Designing an antibody Fv against the CBSCBSPB2 PB1 domain

The target is the PB1 domain of Arabidopsis thaliana CBS domain-containing protein CBSCBSPB2: VSSFAFKFEDRKGRVQRFNSTGESFEELMSVVMQRCEADSGLQIMYQDDEGDKVLISRDSDLVAAVTFARSLGQKVLRLHLDFT

The starting Fv, numbered sequentially along each chain: VH: EVQLVESGGGLVQPGGSLRLSCAASGFTFSNYEMNWVRQAPGKGLEWVGEIKIKRLSYTTHYAESVKGRFTISRDDSKNSLYLQMNSLKTEDTAVYYCARDDFSDSPDYDSEDGLDPWGQGTTVTVSS VL: DIVMTQTPLSLSVTPGQPASISCKSSQSLLGLGGYTALNWVLQKPGQSPQRLIYELSRRASGVPDRFSGSGSGTDFTLKISRVEAEDVGVYYCMQDLTEPTFGQGTKLEIK

The two are predicted to dock like this:
């Protein structure tokens, strides 16, 4: 499986990147929480090609988003984080 | 101080081979993807290829113009990046830069993305 | 490959005056998730390239705020609000949505 990356903005407005195969939601959530110094209440979404925010809450959601990005020839997916 | 230093450039005949090295210091080299970019005399910048980190199996990708002739490798224990160039052509004549993909595979809140830093470059001349 | 086209290729500017460099891509640089994969790189005379702008408009650490990036889709602009002598060099746009490609470069000189 070719490499892939996620970009997201931490609480200080800095862009973080996590390289991954894009198959494990638990891995992604763990990295995102660690880098954003979040304890709980974090939701991960991405903005699709129509401008809608799509929730990523499990492996199937993640694989679908990554597969879509790869179908466009892209190797990065920007995430939108909701801290609650 | 984050630093990249290329070496191994020189004069070589068409069809020849050459191996470039890039020595890294001032950062945890193994956490960063690395790139080669070249600049032909009087011309602009051209991306050559990249190599990923160990966690991603050191996967490499190349520009079409060098695919099959150039091989990127790294030795994390020596903080070193390499470019093996085979079947060299006159159009490969350039200054070759190594450049770091500026994000860390560990929690590093100072990473900004993009290529930074760049080394000073090493000159390869392919001429008969 | 995504072709990046810069205009002008050469620019002469009086110190203290603004400068503007255009970059156009052959296809949209809008990445999934709503980011724009457009970067600006400066190569000062006799020096290696250095990062200036990433993700369209984000200034790299140490880059003065007189530099700003903007644009959308396929049309991008680097602006320098007041050119200083230290700004001379060749400016490249670069996309990293896919395998990276660079514009031809724009040489900035002081009159």
């Amino acid at each position: 499986v070719s490499s892939f990356a996620f970009k997201f903005e931490d609480r200080k407005g800095r862009v973080q990147r996590f390289n991954s195969t894009g198959e494990s939601f638990e891995e992604l959530m763990s990295v995102v929480m660690q880098r954003c110094e979040a304890d709980s209440g974090l939701q991960i979404m991405y903005q699709d090609d129509e401008g809608d925010k799509v929730l990523i809450s499990r492996d199937s959601d993640l694989v679908a988003a990554v597969t879509f990005a790869r179908s466009l020839g892209q190797k990065v997916l920007r995430l939108h984080l909701d801290f609650t | 101080e984050v630093q990249l230093v290329e070496s191994g450039g020189g004069l070589v005949q068409p069809g020849g081979s050459l191996r470039l090295s890039c020595a890294a210091s001032g950062f945890t080299f193994s956490n960063y993807e690395m790139n080669w970019v070249r600049q032909a005399p009087g011309k602009g910048l051209e991306w050559v290829g990249e190599i990923k980190i160990k966690r991603l199996s050191y996967t490499t990708h190349y520009a079409e113009s060098v695919k099959g002739r150039f091989t990127i490798s790294r030795d994390d224990s020596k903080n070193s990046l390499y470019l093996q160039m085979n079947s060299l052509k006159t159009e490969d004549t350039a200054v070759y830069y190594c450049a770091r993909d500026d994000f860390s595979d560990s929690p590093d809140y100072d990473s900004e993305d993009g290529l930074d830093p760049w080394g000073q470059g090493t000159t390869v001349t392919v001429s008969s | 490959d995504i072709v990046m086209t810069q205009t002008p290729l050469s620019l002469s500017v009086t110190p203290g005056q603004p400068a503007s460099i255009s970059c156009k891509s052959s296809q949209s640089l809008l990445g999934l998730g709503g980011y724009t994969a457009l970067n600006w790189v400066l190569q000062k005379p006799g020096q290696s390239p250095q990062r200036l702008i990433y993700e369209l408009s984000r200034r790299a650490s140490g880059v003065p705020d007189r530099f700003s990036g903007s644009g959308s889709g396929t049309d991008f602009t680097l602006k320098i609000s007041r050119v200083e002598a230290e700004d001379v060099g060749v400016y490249y746009c670069m996309q990293d949505l896919t395998e990276p490609t660079f514009g031809q470069g724009t040489k900035l000189e002081i009159k």

All structures and binding outcomes here are computed rather than measured.

Heavy F103, in CDR-H3, rests against target R17 and N19. Does heavy F103→Y improve on the starting design? Yes, predicted binding improves, and this candidate becomes the running best. Tyrosine keeps both contacts and adds a hydrogen bond to the backbone of target R17, which probably anchors the ring more firmly.

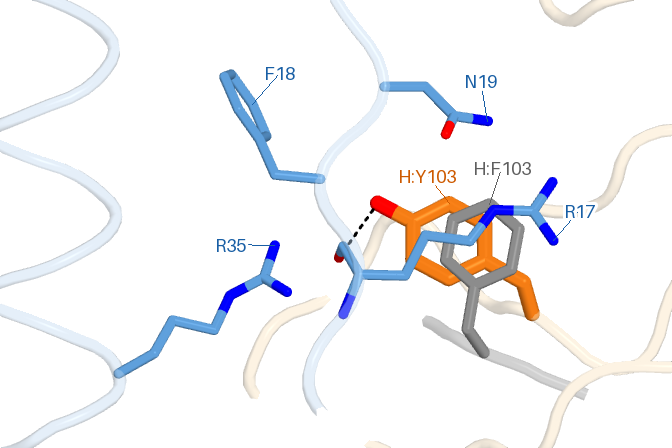
Heavy F103→Y, old side chain gray and new orange, with target R17, F18, N19 and R35 in blue. In every panel, a dashed line is a polar contact in that particular model; the description keeps to bonds found in a majority of the models.

What is the net effect of heavy R55→Q/P107→T with light G33→D/L97→H? Heavy R55 hydrogen-bonds to target N19's backbone, and heavy P107 grazes target Q34 and R35. Light G33 bonds through its backbone to target Q47 and H80, while light L97 leans on target Q74.

The prediction is a large net loss. No reliable pose emerges, so contacts cannot explain it.

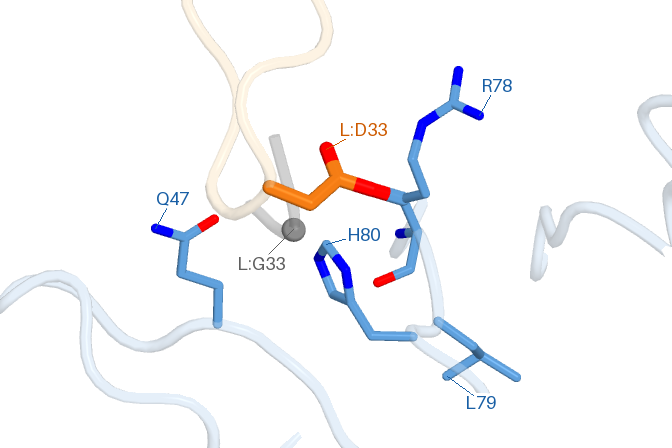
Light G33→D with target Q47, R78, L79 and H80.

Is binding impaired by heavy K52→Y/R55→G with light G33→D/G34→L? Heavy R55 and light G33 make the bonds just described, heavy K52 brushes target S3, and light G34 skims target Q47 and R78.

Yes, predicted binding is badly impaired. The pose shifts: heavy Y52 bonds to target S3 and K75, and light D33 pairs with target K7, but the backbone bonds to target R17, N19 and Q47 disappear. The new contacts apparently cannot replace those anchors.

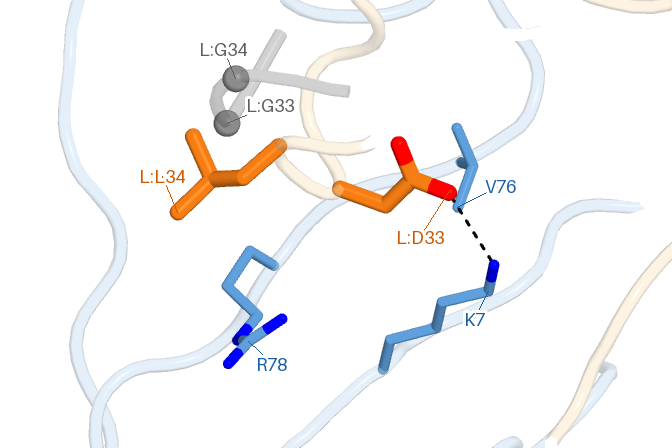
Light G33→D/G34→L with target K7, V76 and R78, the old binder superimposed on the new pose.

Which way does light L30→V/L32→I/Y35→F/T36→I shift affinity? In CDR-L1, light L32 nestles among target Y46, D48, F68, A69 and L77, and light Y35 lies against target V76 and R78. Light L30 grazes target Q74, and light T36 has no stable contact.

Predicted affinity moves slightly upward, and all four edits join the running best. Light I32 exchanges target D48 for L72 while keeping backbone bonds to target Q74 and R78, and light F35 adds target L77. Light V30 and I36 gain nothing. Elsewhere, heavy Y103 now bonds to target R35, and light L97 to target K75's backbone. A better fit to the hydrophobic patch is plausible, though no single edit can take the credit.

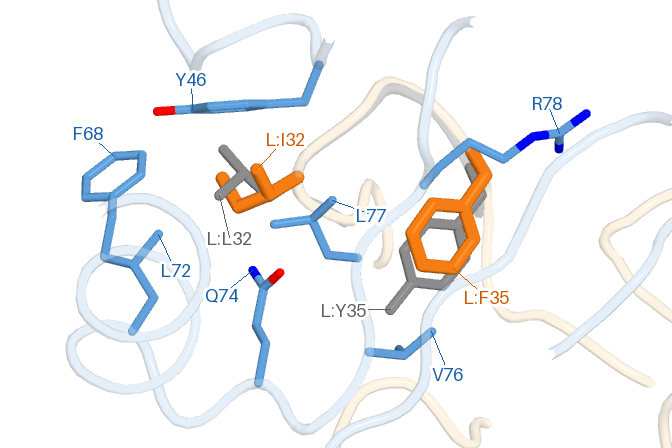
Light L32→I/Y35→F with target Y46, F68, L72, V76, L77 and R78.

What, is the effect of heavy E33→Y/S104→G with light I32→L? Heavy E33, in CDR-H1, forms a salt bridge with target R17 and a hydrogen bond with target N19. Heavy S104 brushes target R35, and light I32 occupies the hydrophobic patch.

Negative, by a wide predicted margin. Heavy Y33 bonds to target S3 and heavy G104 to target R35, while light L32 resumes its earlier contacts. Replacing the acid beside target R17 with a bulky ring may be part of the cost.

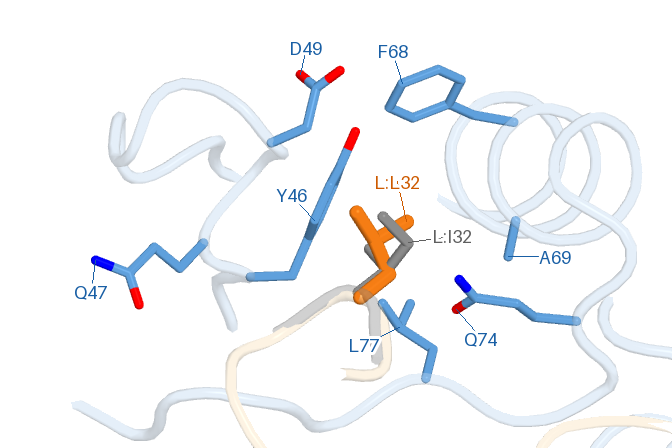
Light I32→L with target Y46, F68, A69, Q74 and L77.

Suppose heavy R55→Q/Y109→N and light T98→L are present: is this a poorer binder? Heavy R55, in CDR-H2, now touches target F18 and pairs with target E27, besides its backbone bond. Heavy Y109 skims target R14 and Q16, and light T98 skims target G73 through K75.

Yes, a much poorer one is predicted. Light L98 settles against target G73 and heavy N109 stays peripheral, but heavy Q55 holds nothing steadily, and heavy Y103 loses its hydrogen bonds. Shorter, neutral glutamine probably cannot stand in for arginine near acidic target E27.

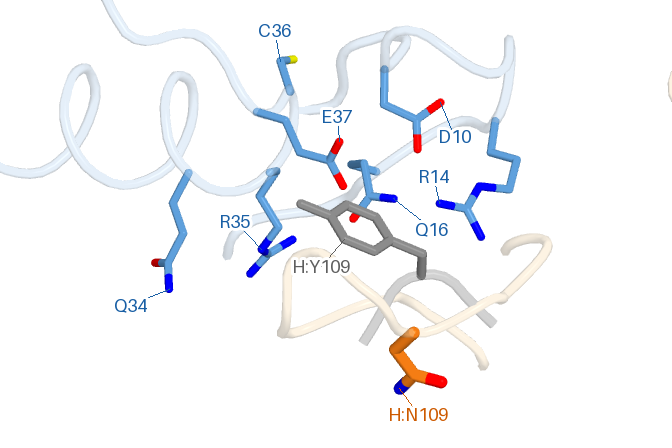
Heavy Y109→N with target R14, Q16, Q34 and R35.

Is heavy Y103→W/Y109→N with light L97→W an improvement over the running best? Heavy Y103 sits against target R17, F18 and R35, bonding to both arginines. Heavy Y109 grazes target R14 and Q16, and light L97 holds target Q74 and K75.

No, it is a long step backward in predicted binding. The pose shifts, with heavy W103 reaching target F4, A5, K75 and V76, and light W97 reaching target L72. The larger rings may not fit the original arrangement.

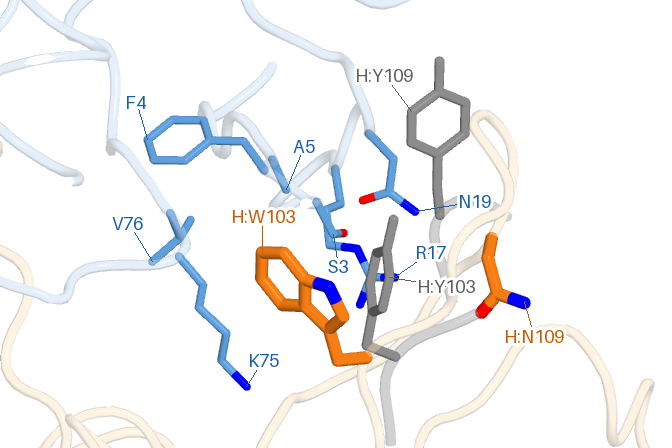
Heavy Y103→W/Y109→N with target F4, A5, R17, K75 and V76, the old binder superimposed on the new pose.

What is the net effect of heavy E33→Q alone, at the glutamate that engages target R17 and N19? A net loss in predicted binding. Glutamine keeps the hydrogen bond to target N19 but gives up the salt bridge. Since the two side chains are similar in size, the charge probably matters, which also fits the earlier tyrosine result.

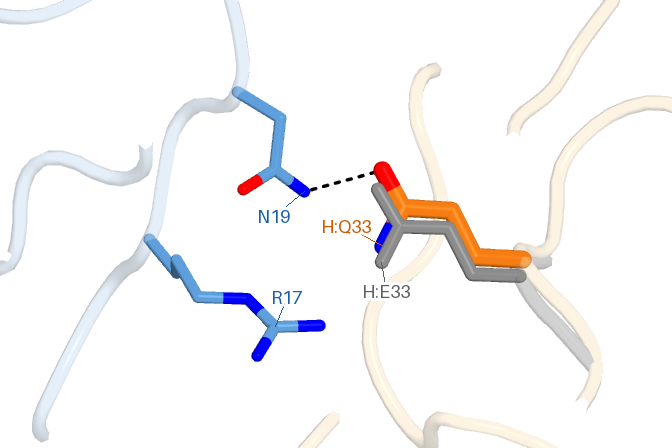
Heavy E33→Q with target R17 and N19.

Is binding impaired by heavy Y103→E/S106→G/P107→I with light F35→Y? Heavy Y103 links target R17 and R35, heavy S106 has no lasting contact, heavy P107 meets target Q34, and light F35 covers target V76 through R78.

Yes, modelled binding is severely impaired. Heavy E103 keeps only a backbone bond to target R35. Heavy G106 bonds to target Q34, heavy I107 disengages, and light Y35 loses target L77. Even among arginines, an acid seems a poor substitute for the ring's packing.

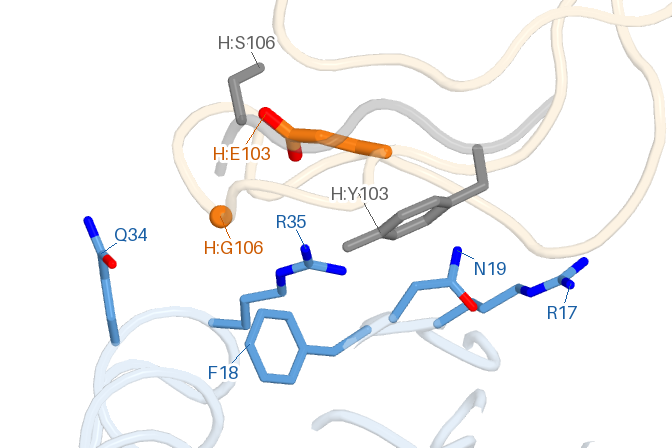
Heavy Y103→E/S106→G with target R17, F18, N19, Q34 and R35.

In which direction does affinity move with heavy R55→T/D110→S and light G34→A/F35→Y? Heavy R55 engages target F18, N19 and E27, and light F35 lies along target V76 through R78. Heavy D110 just reaches target R14, as light G34 does target Q47.

Predicted affinity drops steeply. Losing heavy R55 is again a suspect, but without a dependable pose the cause stays open.

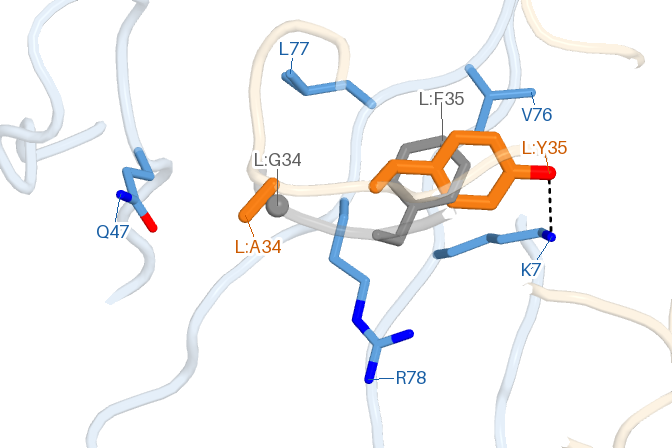
Light G34→A/F35→Y with target K7, Q47, V76, L77 and R78.

What verdict describes the effect of heavy Y103→E with light G33→T/R58→Q? Heavy Y103 contacts target R17, F18 and R35, and light G33 bonds to target Q47. Light R58, in CDR-L2, pairs with target E9 and touches target V15, though it lies near like-charged target R78.

Negative, and strongly so in the prediction. The pose is too uncertain to show which edit is responsible.

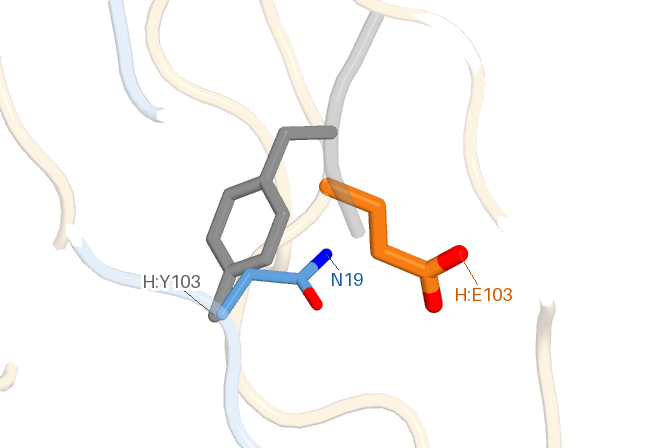
Heavy Y103→E with target N19, the old binder superimposed on the new pose.

Suppose the candidate carries heavy S106→G/P107→G and light P100→T: does it bind more poorly? Heavy S106 has no steady partner, heavy P107 rests on target Q34, and light P100 brushes target K75.

No, it is predicted to bind better, and it becomes the running best. Heavy G106 remains unengaged, heavy G107 grazes target R35, and light T100 still brushes target K75. These contacts do not explain the gain; perhaps greater backbone freedom lets CDR-H3 and CDR-L3 settle with less strain.

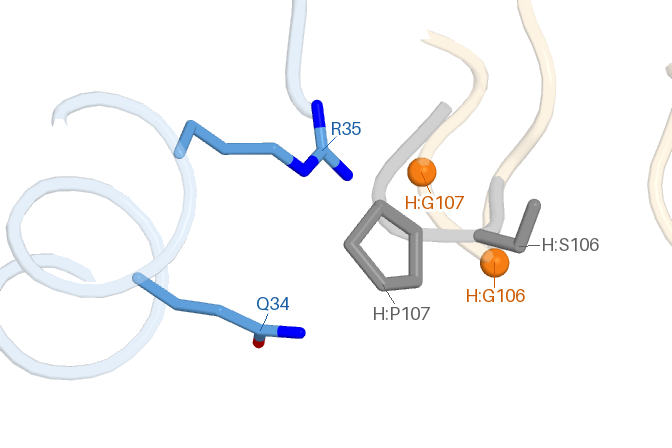
Heavy S106→G/P107→G with target Q34 and R35.

Does heavy E33→Y/S57→D/Y103→F improve on this running best? Here heavy E33 bonds only to target N19, heavy S57 has no stable contact, and heavy Y103 still bonds to target R17 and R35.

No, it is a large predicted step backward, with no trustworthy pose. Removing the acid and the tyrosine hydroxyl probably contributes, given the earlier single edits at those positions.

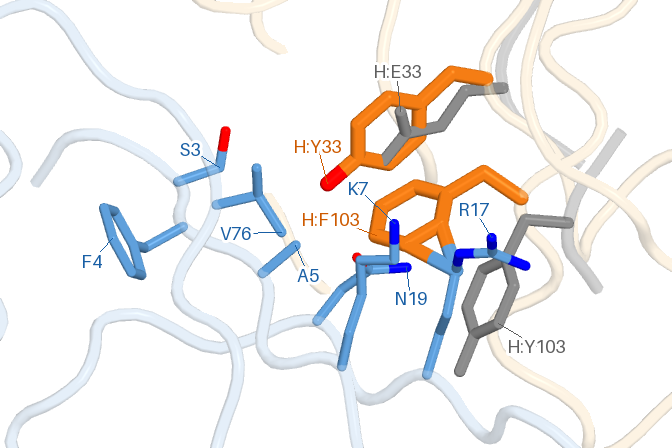
Heavy E33→Y/Y103→F with target S3, K7, R17 and N19, the old binder superimposed on the new pose.

What is the net effect of restoring three starting residues through heavy Y103→F and light I32→L/T100→P? Heavy Y103 bonds to target R17 and R35, light I32 fills the patch around target F68, and light T100 skims target K75.

A large net loss is predicted. Heavy F103 lies against target R17 through N19 without hydrogen bonds, light L32 trades target L72 for D48, and light P100 loses touch. The missing hydroxyl likely matters, although the light edits may share the cost.

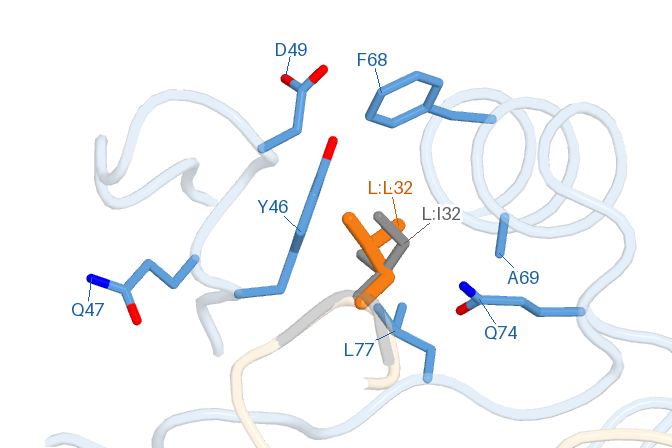
Light I32→L with target Y46, F68, A69, Q74 and L77.

The overall best therefore carries heavy F103→Y/S106→G/P107→G and light L30→V/L32→I/Y35→F/T36→I/P100→T. It is predicted to bind far better than the start, with moderate confidence in its modelled interface.

Its sequence: VH: EVQLVESGGGLVQPGGSLRLSCAASGFTFSNYEMNWVRQAPGKGLEWVGEIKIKRLSYTTHYAESVKGRFTISRDDSKNSLYLQMNSLKTEDTAVYYCARDDYSDGGDYDSEDGLDPWGQGTTVTVSS VL: DIVMTQTPLSLSVTPGQPASISCKSSQSLVGIGGFIALNWVLQKPGQSPQRLIYELSRRASGVPDRFSGSGSGTDFTLKISRVEAEDVGVYYCMQDLTETTFGQGTKLEIK

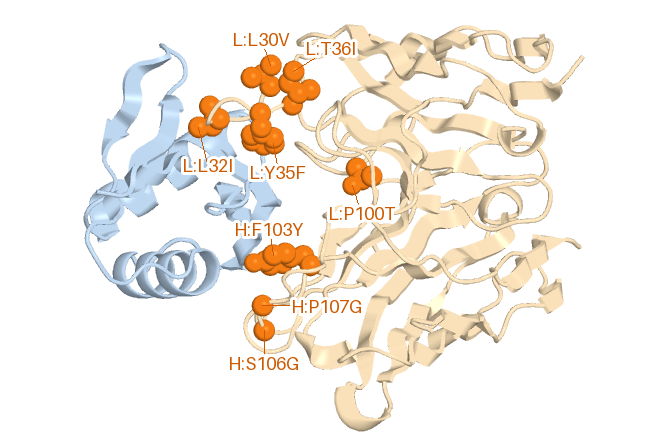
The final complex, target pale blue and binder pale orange, with side chains that differ from the start as orange spheres.

So what does this target want? Around target R17 through N19, the predictions favor tyrosine at heavy 103, for packing plus hydrogen bonding, and glutamate at heavy 33. Single edits support both, although the glutamate's salt bridge is absent from the final model. They also favor arginine at heavy 55, reaching target E27, and hydrophobic light I32 and F35 around target L77, beside a backbone-bonded light G33. That evidence comes only from combined edits, as does the preference for glycines at heavy 106 and 107 with threonine at light 100.

Acidic heavy D101, heavy D113 and light E55, never varied, meet target K7, R17 and R78 between them, while light R58 pairs with target E9. The predictions favor keeping these charge pairs and avoiding what recurs in the weaker candidates: replacing heavy Y103 or R55, neutralizing heavy E33, or adding a side chain at light G33.